The binder covers a stretch of translationally-controlled tumor protein homolog where strands, loops and helical segments meet, presenting a mix of charged, polar and nonpolar groups. It is an 82-residue minibinder that lays two helices against this surface.

Target sequence: MIVFQDIITGDELFTDAFKYTIKDDFFYEVEGKIVTEDRGAGDVNIGGNPSAEGGDEDGGTDDSANKVSGCNIVLASKLSPTQFDKKSYQVYIKDYMKALKAKIAETRGQEAADNFVKKAQTSVKEILGNFKNYDFYLGESQNPDGQVALLDYREDGVTPYMLFFKDGIKEEKY

Starting binder: GRQEELERLADFIDETQAKAARERRFMAQAERLIREAKEAGDREAARKYEIVLDFFQGRHALYERLTGEAQARYREVAARPQ

Co-folded model of the target and the binder:
Amino acid sequence: MIVFQDIITGDELFTDAFKYTIKDDFFYEVEGKIVTEDRGAGDVNIGGNPSAEGGDEDGGTDDSANKVSGCNIVLASKLSPTQFDKKSYQVYIKDYMKALKAKIAETRGQEAADNFVKKAQTSVKEILGNFKNYDFYLGESQNPDGQVALLDYREDGVTPYMLFFKDGIKEEKY
Amino acid sequence: GRQEELERLADFIDETQAKAARERRFMAQAERLIREAKEAGDREAARKYEIVLDFFQGRHALYERLTGEAQARYREVAARPQ
Repeated sequence: MIVFQDIITGDELFTDAFKYTIKDDFFYEVEGKIVTEDRGAGDVNIGGNPSAEGGDEDGGTDDSANKVSGCNIVLASKLSPTQFDKKSYQVYIKDYMKALKAKIAETRGQEAADNFVKKAQTSVKEILGNFKNYDFYLGESQNPDGQVALLDYREDGVTPYMLFFKDGIKEEKY
Repeated sequence: GRQEELERLADFIDETQAKAARERRFMAQAERLIREAKEAGDREAARKYEIVLDFFQGRHALYERLTGEAQARYREVAARPQ
């Protein structure tokens, strides 16, 4: 089993239990599905919605607090939803890409860092052009220095997929 | 400042309204898939799509609530004396 970890925070982002491909030599593109799961004790920062499947309460409390629905990738790695407007995302991604460039230059040299910057410029422009379609997720730690993953849906409107920045990930075998 | 806060709130309202509209489109798609699955006698597919519909209904309600809260905050800030 391979665990894909954030190189800055160490958070698990996804695993090879999910079908994934490499997109534009810049992203891992990971396919998921919407599922309903039992909420574990103490799990408060998951990216699912409470589910009311099986019943209503007349007493003013919502029994769906025992179930959560959401993208199985998000639930499996306990990814935490976060919100951006376009301006705040531009600030975040500029800082994050600078941090990755510095790390790549340090570990793989300047030529690799320059190649990363070229890919980053193209890919970030595409993210901003599609900004309204994405939901945003931090790793379990909610550390703002880590990468913010992107979630969108296939054209069928019901199949989620996530984009993770490939150069911000290290693979750990277990 | 006040003016910058109003601009951020307006952008947030626009984004959450767009997301609410997206969730409504996904709900309509899931409803169609449920009907098609039931017409085909595929009870397992129908149940899977019902889970998807419930998920998008919850997200739609979330974005409607966030929009309403942001609109109320916008009016509060706009009414402040300078």

The structures here, and every verdict on whether binding rises, falls or holds, are computed rather than measured. Each candidate carries one binder mutation and is compared with the parent sequence, the best design so far.

Q: E15, on helix 1, lies against target F131 and K132. Is the E15I candidate a better binder than the parent sequence?

A: Yes, it is predicted to be far better, and it becomes the parent sequence. I15 keeps both contacts and adds target D85. Binder R8 gains a salt bridge to that aspartate, and binder D11 a hydrogen bond to the target's K86 backbone. A nonpolar side chain probably suits the phenylalanine and the lysine's hydrocarbon stem better than a carboxylate does.

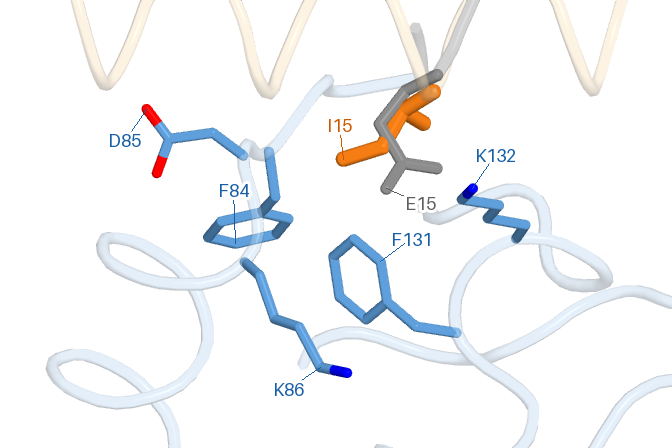
E15I, with the old side chain gray, the new one orange, and target F84, D85, K86, F131 and K132 blue. The close-ups each come from a single predicted structure, whose polar contacts are dashed; a bond that most other predictions lack is treated as absent in the text.

Q: V52, on helix 2, rests on target I34 and V158. Is V52Y positive, negative or null for affinity?

A: Negative, by prediction. Y52 keeps both neighbours and even hydrogen-bonds to the I34 backbone, but binder F55 loses contact with target Y153. The larger ring may disturb nearby packing.

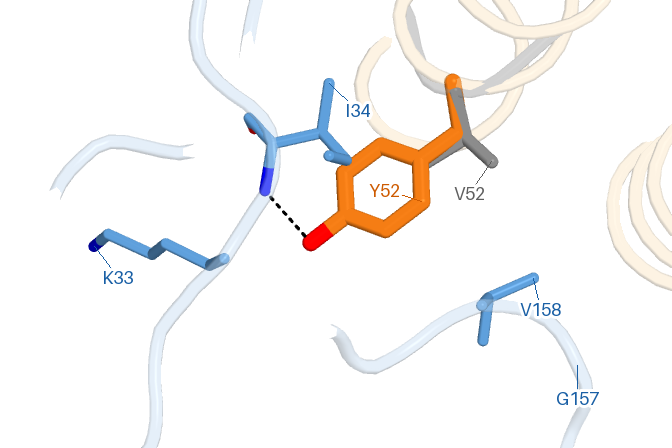
V52Y beside target I34 and V158.

Q: D14, on helix 1, forms a salt bridge with target K132. Does the D14N candidate bind better or worse than the parent sequence?

A: Worse; predicted binding drops. N14 only grazes the lysine. Asparagine is close to aspartate in size, so the missing charge is the likely cause.

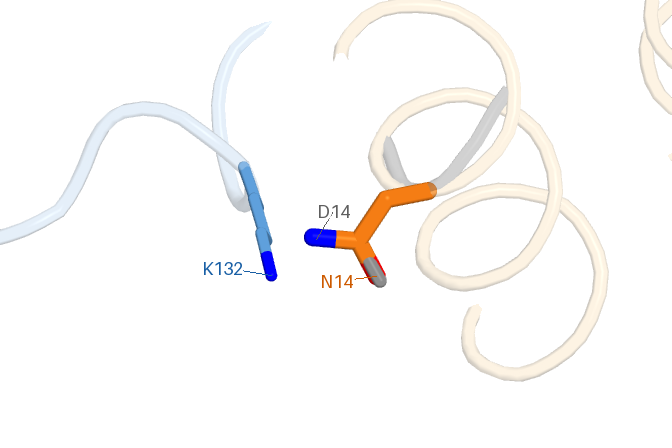
D14N beside target K132.

Q: L33, on helix 1, just brushes target V158 in the parent sequence. Does L33P leave binding intact?

A: No, it severely impairs modelled binding. P33 makes no lasting target contact, and binder Q29 loses its hydrogen bond to the target's D156 backbone. Proline lacks the amide hydrogen that helices rely on and probably distorts this one.

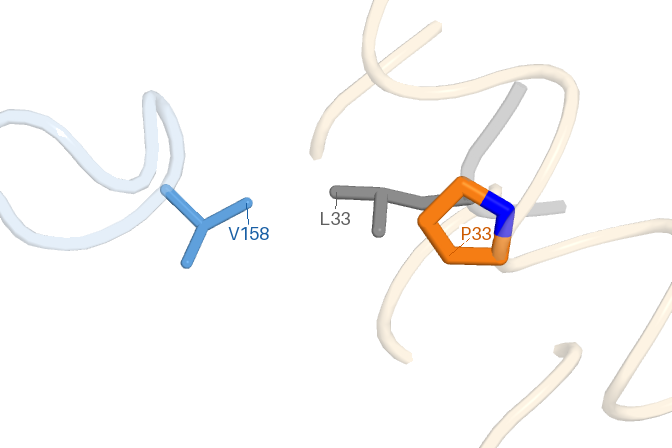
L33P beside target V158.

Q: R59, on helix 2, contacts target N49 and forms a salt bridge with target D135. Does R59M make a better binder?

A: Yes, the prediction is better, and R59M joins E15I in the parent sequence. M59 only skims those two residues, and binder K19 also loses its bridge to D135, while binder L33 and F56 settle onto target V158. A slim, neutral side chain may let the helices sit more comfortably, outweighing the lost charge pairs.

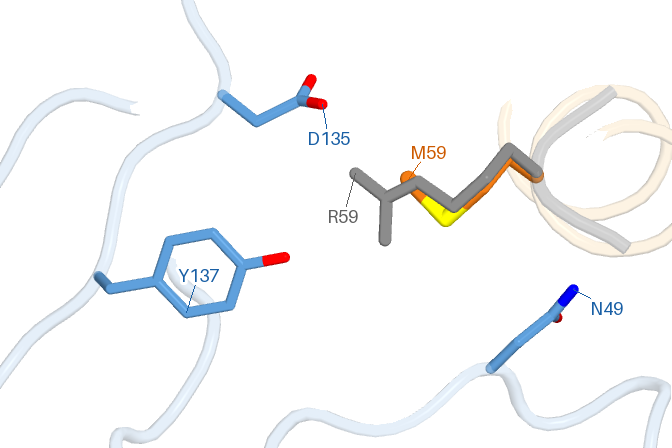
R59M beside target N49, D135 and Y137.

Q: R22, on helix 1, hydrogen-bonds to the target's N133 backbone and pairs with target D135. How does R22P rate for affinity: positive, negative or null?

A: Strongly negative, as computed. P22 has no stable hold on the target, and binder R8 and L33 lose packing contacts. Losing the polar bonds and straining the helix may both contribute.

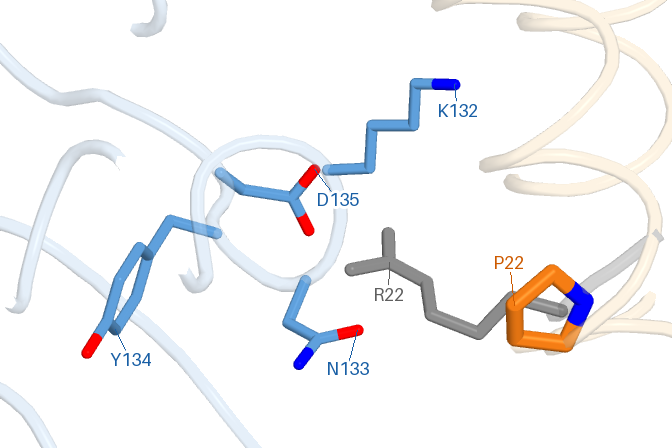
R22P beside target K132, N133, Y134 and D135.

Q: R22F replaces the same arginine, the partner of target N133 and D135. Does this candidate bind better or worse?

A: Far worse; predicted binding falls sharply. F22 leans on target K132 and N133 but makes neither the hydrogen bond nor the salt bridge. Since phenylalanine fits helices well enough, the polar bonds themselves appear to matter.

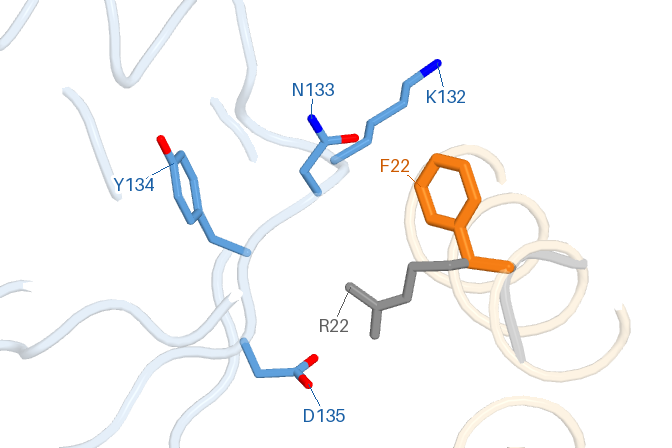
R22F beside target K132, N133, Y134 and D135.

Q: F26, on helix 1, sits against target Y153 and G157. Does binding survive F26R?

A: Yes, modelled binding is essentially untouched, and the parent sequence stays. R26 keeps the Y153 contact, gives up G157 and forms a salt bridge with target D152. The new charge pair plausibly offsets the lost ring.

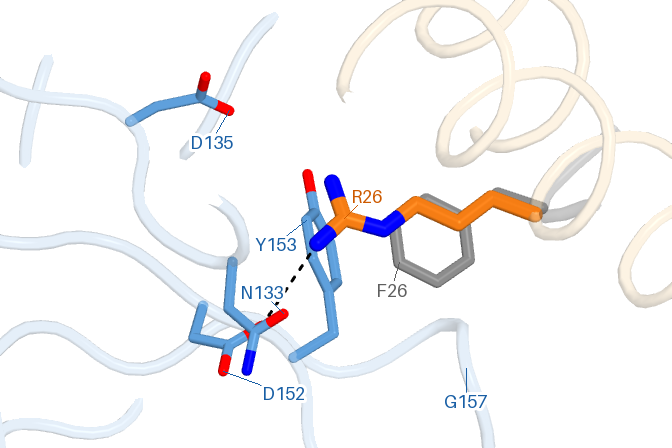
F26R beside target D152, Y153 and G157.

Q: F12, on helix 1, covers the target loop residues Q83, F84 and D85. Is the F12K candidate a better binder than the parent sequence?

A: No, it is predicted to be much poorer. K12 has no settled target contact, and binder R8 loses its hold on target D85 and K87. The ring probably anchors this end of the helix.

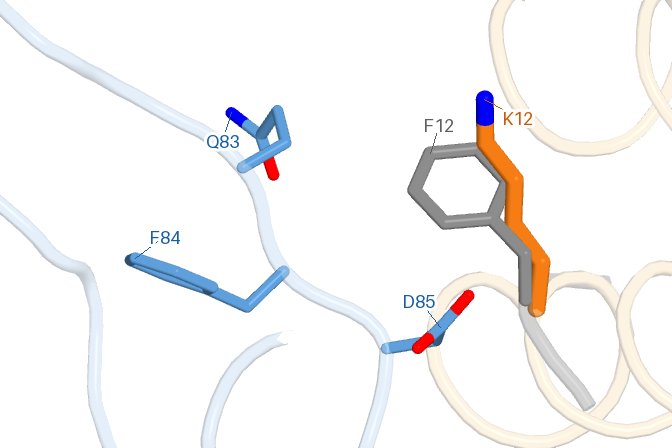
F12K beside target Q83, F84 and D85.

Q: I51, on helix 2, touches target V35 and T36. Is the effect of I51V on affinity positive, negative or null?

A: Null, by prediction, so I51 stays. V51 keeps both contacts and also meets target I34. Either branched nonpolar side chain seems adequate on this strand.

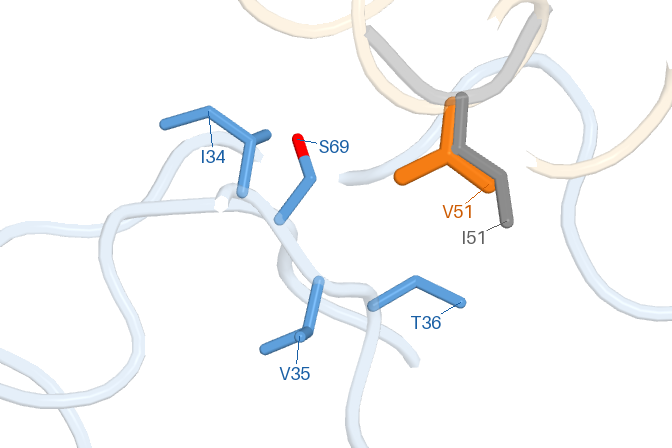
I51V beside target I34, V35 and T36.

Q: Binder R22 bonds to the target's N133 backbone and D135 side chain. Is binding better or worse with R22K?

A: Neither; it is expected to be about the same, and R22 stays. K22 keeps the backbone hydrogen bond and shifts its salt bridge to target D152. Taken with the proline and phenylalanine results, this suggests that the position needs a positively charged hydrogen-bond donor.

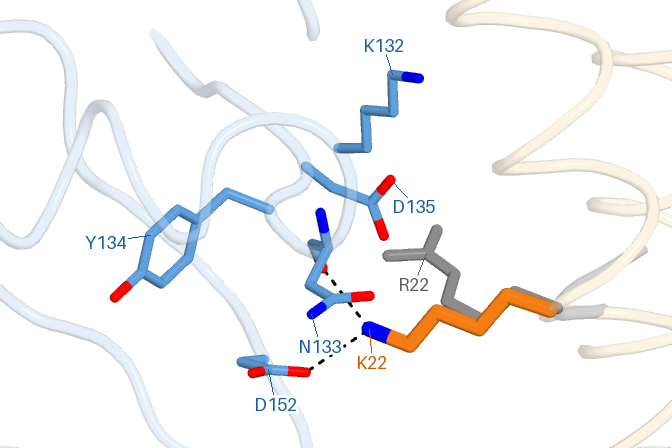
R22K beside target N133, D135 and D152.

Q: Q57, on helix 2, has no consistent contact with the target. Does Q57N leave binding intact?

A: Yes, computed binding hardly moves, and the mutation is not kept. N57 also stays clear of the target, which probably explains why shortening the side chain matters little.

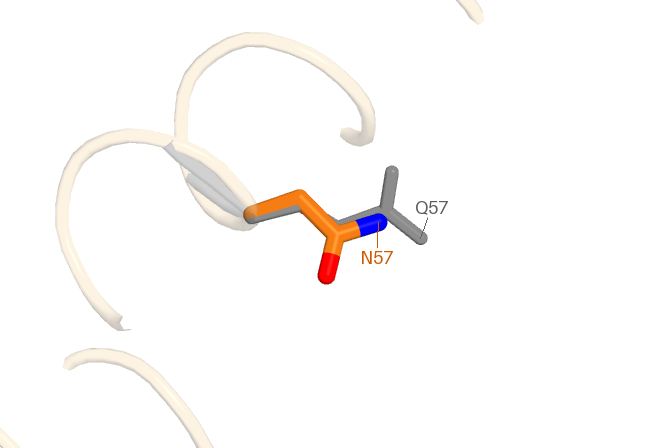
Q57N, with no target residue close enough to be drawn.

Q: F55, on helix 2, nestles against target I34, N49, S69 and G70, and its backbone hydrogen-bonds to N49. Does F55Y make a better binder?

A: No, the two are predicted to be on par, and F55 stays. Y55 preserves all these contacts. The ring apparently does the work, with the hydroxyl simply tolerated.

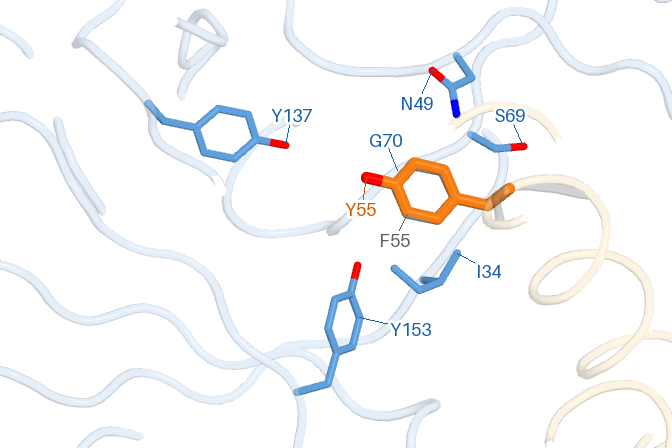
F55Y beside target I34, N49, S69 and G70.

Q: G58, on helix 2, makes glancing contact with target N49. Is G58L positive, negative or null for affinity?

A: Null, as modelled, so G58 stays. L58 likewise only brushes N49, while binder F55 loses its contacts with that residue. The added bulk seems to find nothing to fill.

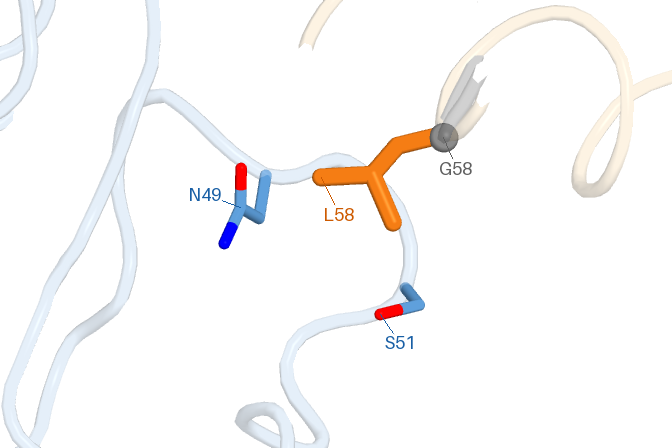
G58L beside target N49 and S51.

Q: M59, on helix 2, lightly touches target N49 and D135. Does the M59F candidate bind better or worse than the parent sequence?

A: Much worse, by prediction. F59 grazes target P50 and Y137 instead. Binder F55 trades packing against target N49 for Y153, and binder L33 leaves target V158. A rigid ring may fit poorly where methionine can flex, though the contacts do not clearly explain so large a drop.

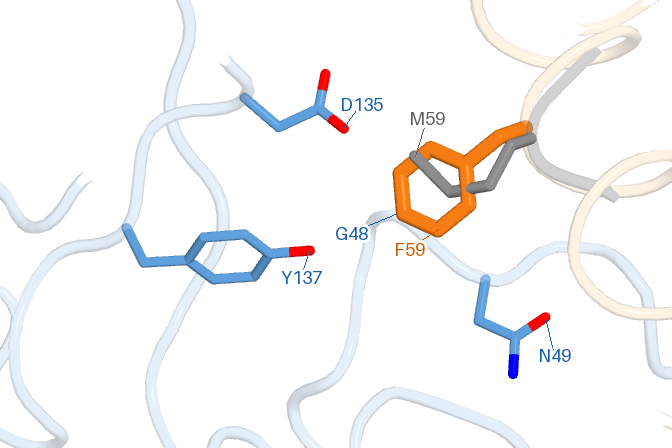
M59F beside target N49, D135 and Y137.

Q: Binder F55 lies across target I34, N49, S69 and G70. Does F55Q leave binding intact?

A: No, it impairs predicted binding. Q55 still meets I34 and S69 and hydrogen-bonds to N49, but no longer covers G70, and binder L33 and F56 lose target V158. Since tyrosine is tolerated here, a broad aromatic face is probably what glutamine lacks.

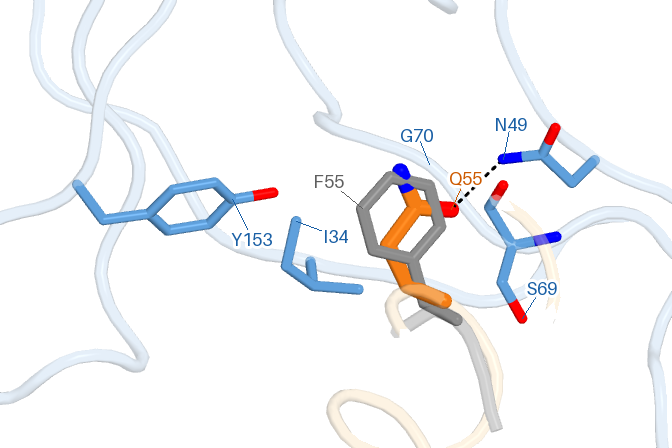
F55Q beside target I34, N49, S69 and G70.

The best design of the series carries E15I and R59M. It is predicted to bind far better than the starting binder, and its interface is modelled with confidence.

Final binder: GRQEELERLADFIDITQAKAARERRFMAQAERLIREAKEAGDREAARKYEIVLDFFQGMHALYERLTGEAQARYREVAARPQ

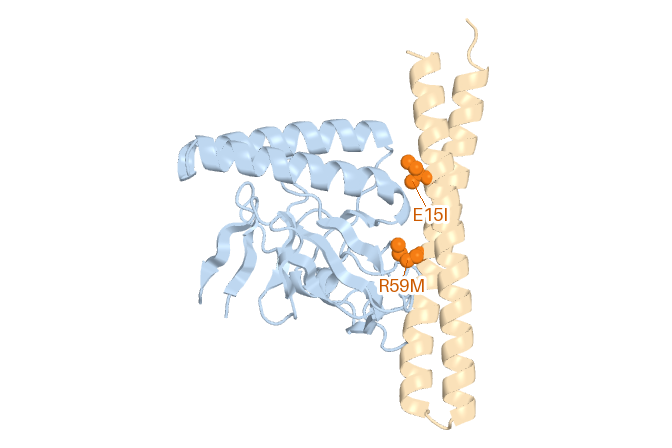
The final complex, with the target pale blue, the binder pale orange and the side chains changed by E15I and R59M as orange spheres.

On binder helix 1, the predictions favor nonpolar anchors: F12 on the target's Q83 to D85 loop, and I15 against target D85, F131 and K132. They also favor a negative charge at binder position 14, facing target K132, and arginine or lysine at 22, reaching the target's N133 backbone and a nearby aspartate. Binder position 26 accepts phenylalanine or arginine against target Y153.

On helix 2, they favor isoleucine or valine at 51, compact valine at 52 between target I34 and V158, an aromatic ring at 55 over target I34, S69 and G70, and flexible, neutral methionine at 59. Binder positions 57 and 58 tolerate the mutations tried. The changes to avoid in the binder are proline at 22 or 33, loss of charge at 14 or 22, charged residues at 12 or 15, bulky rings at 52 or 59, and loss of the ring at 55.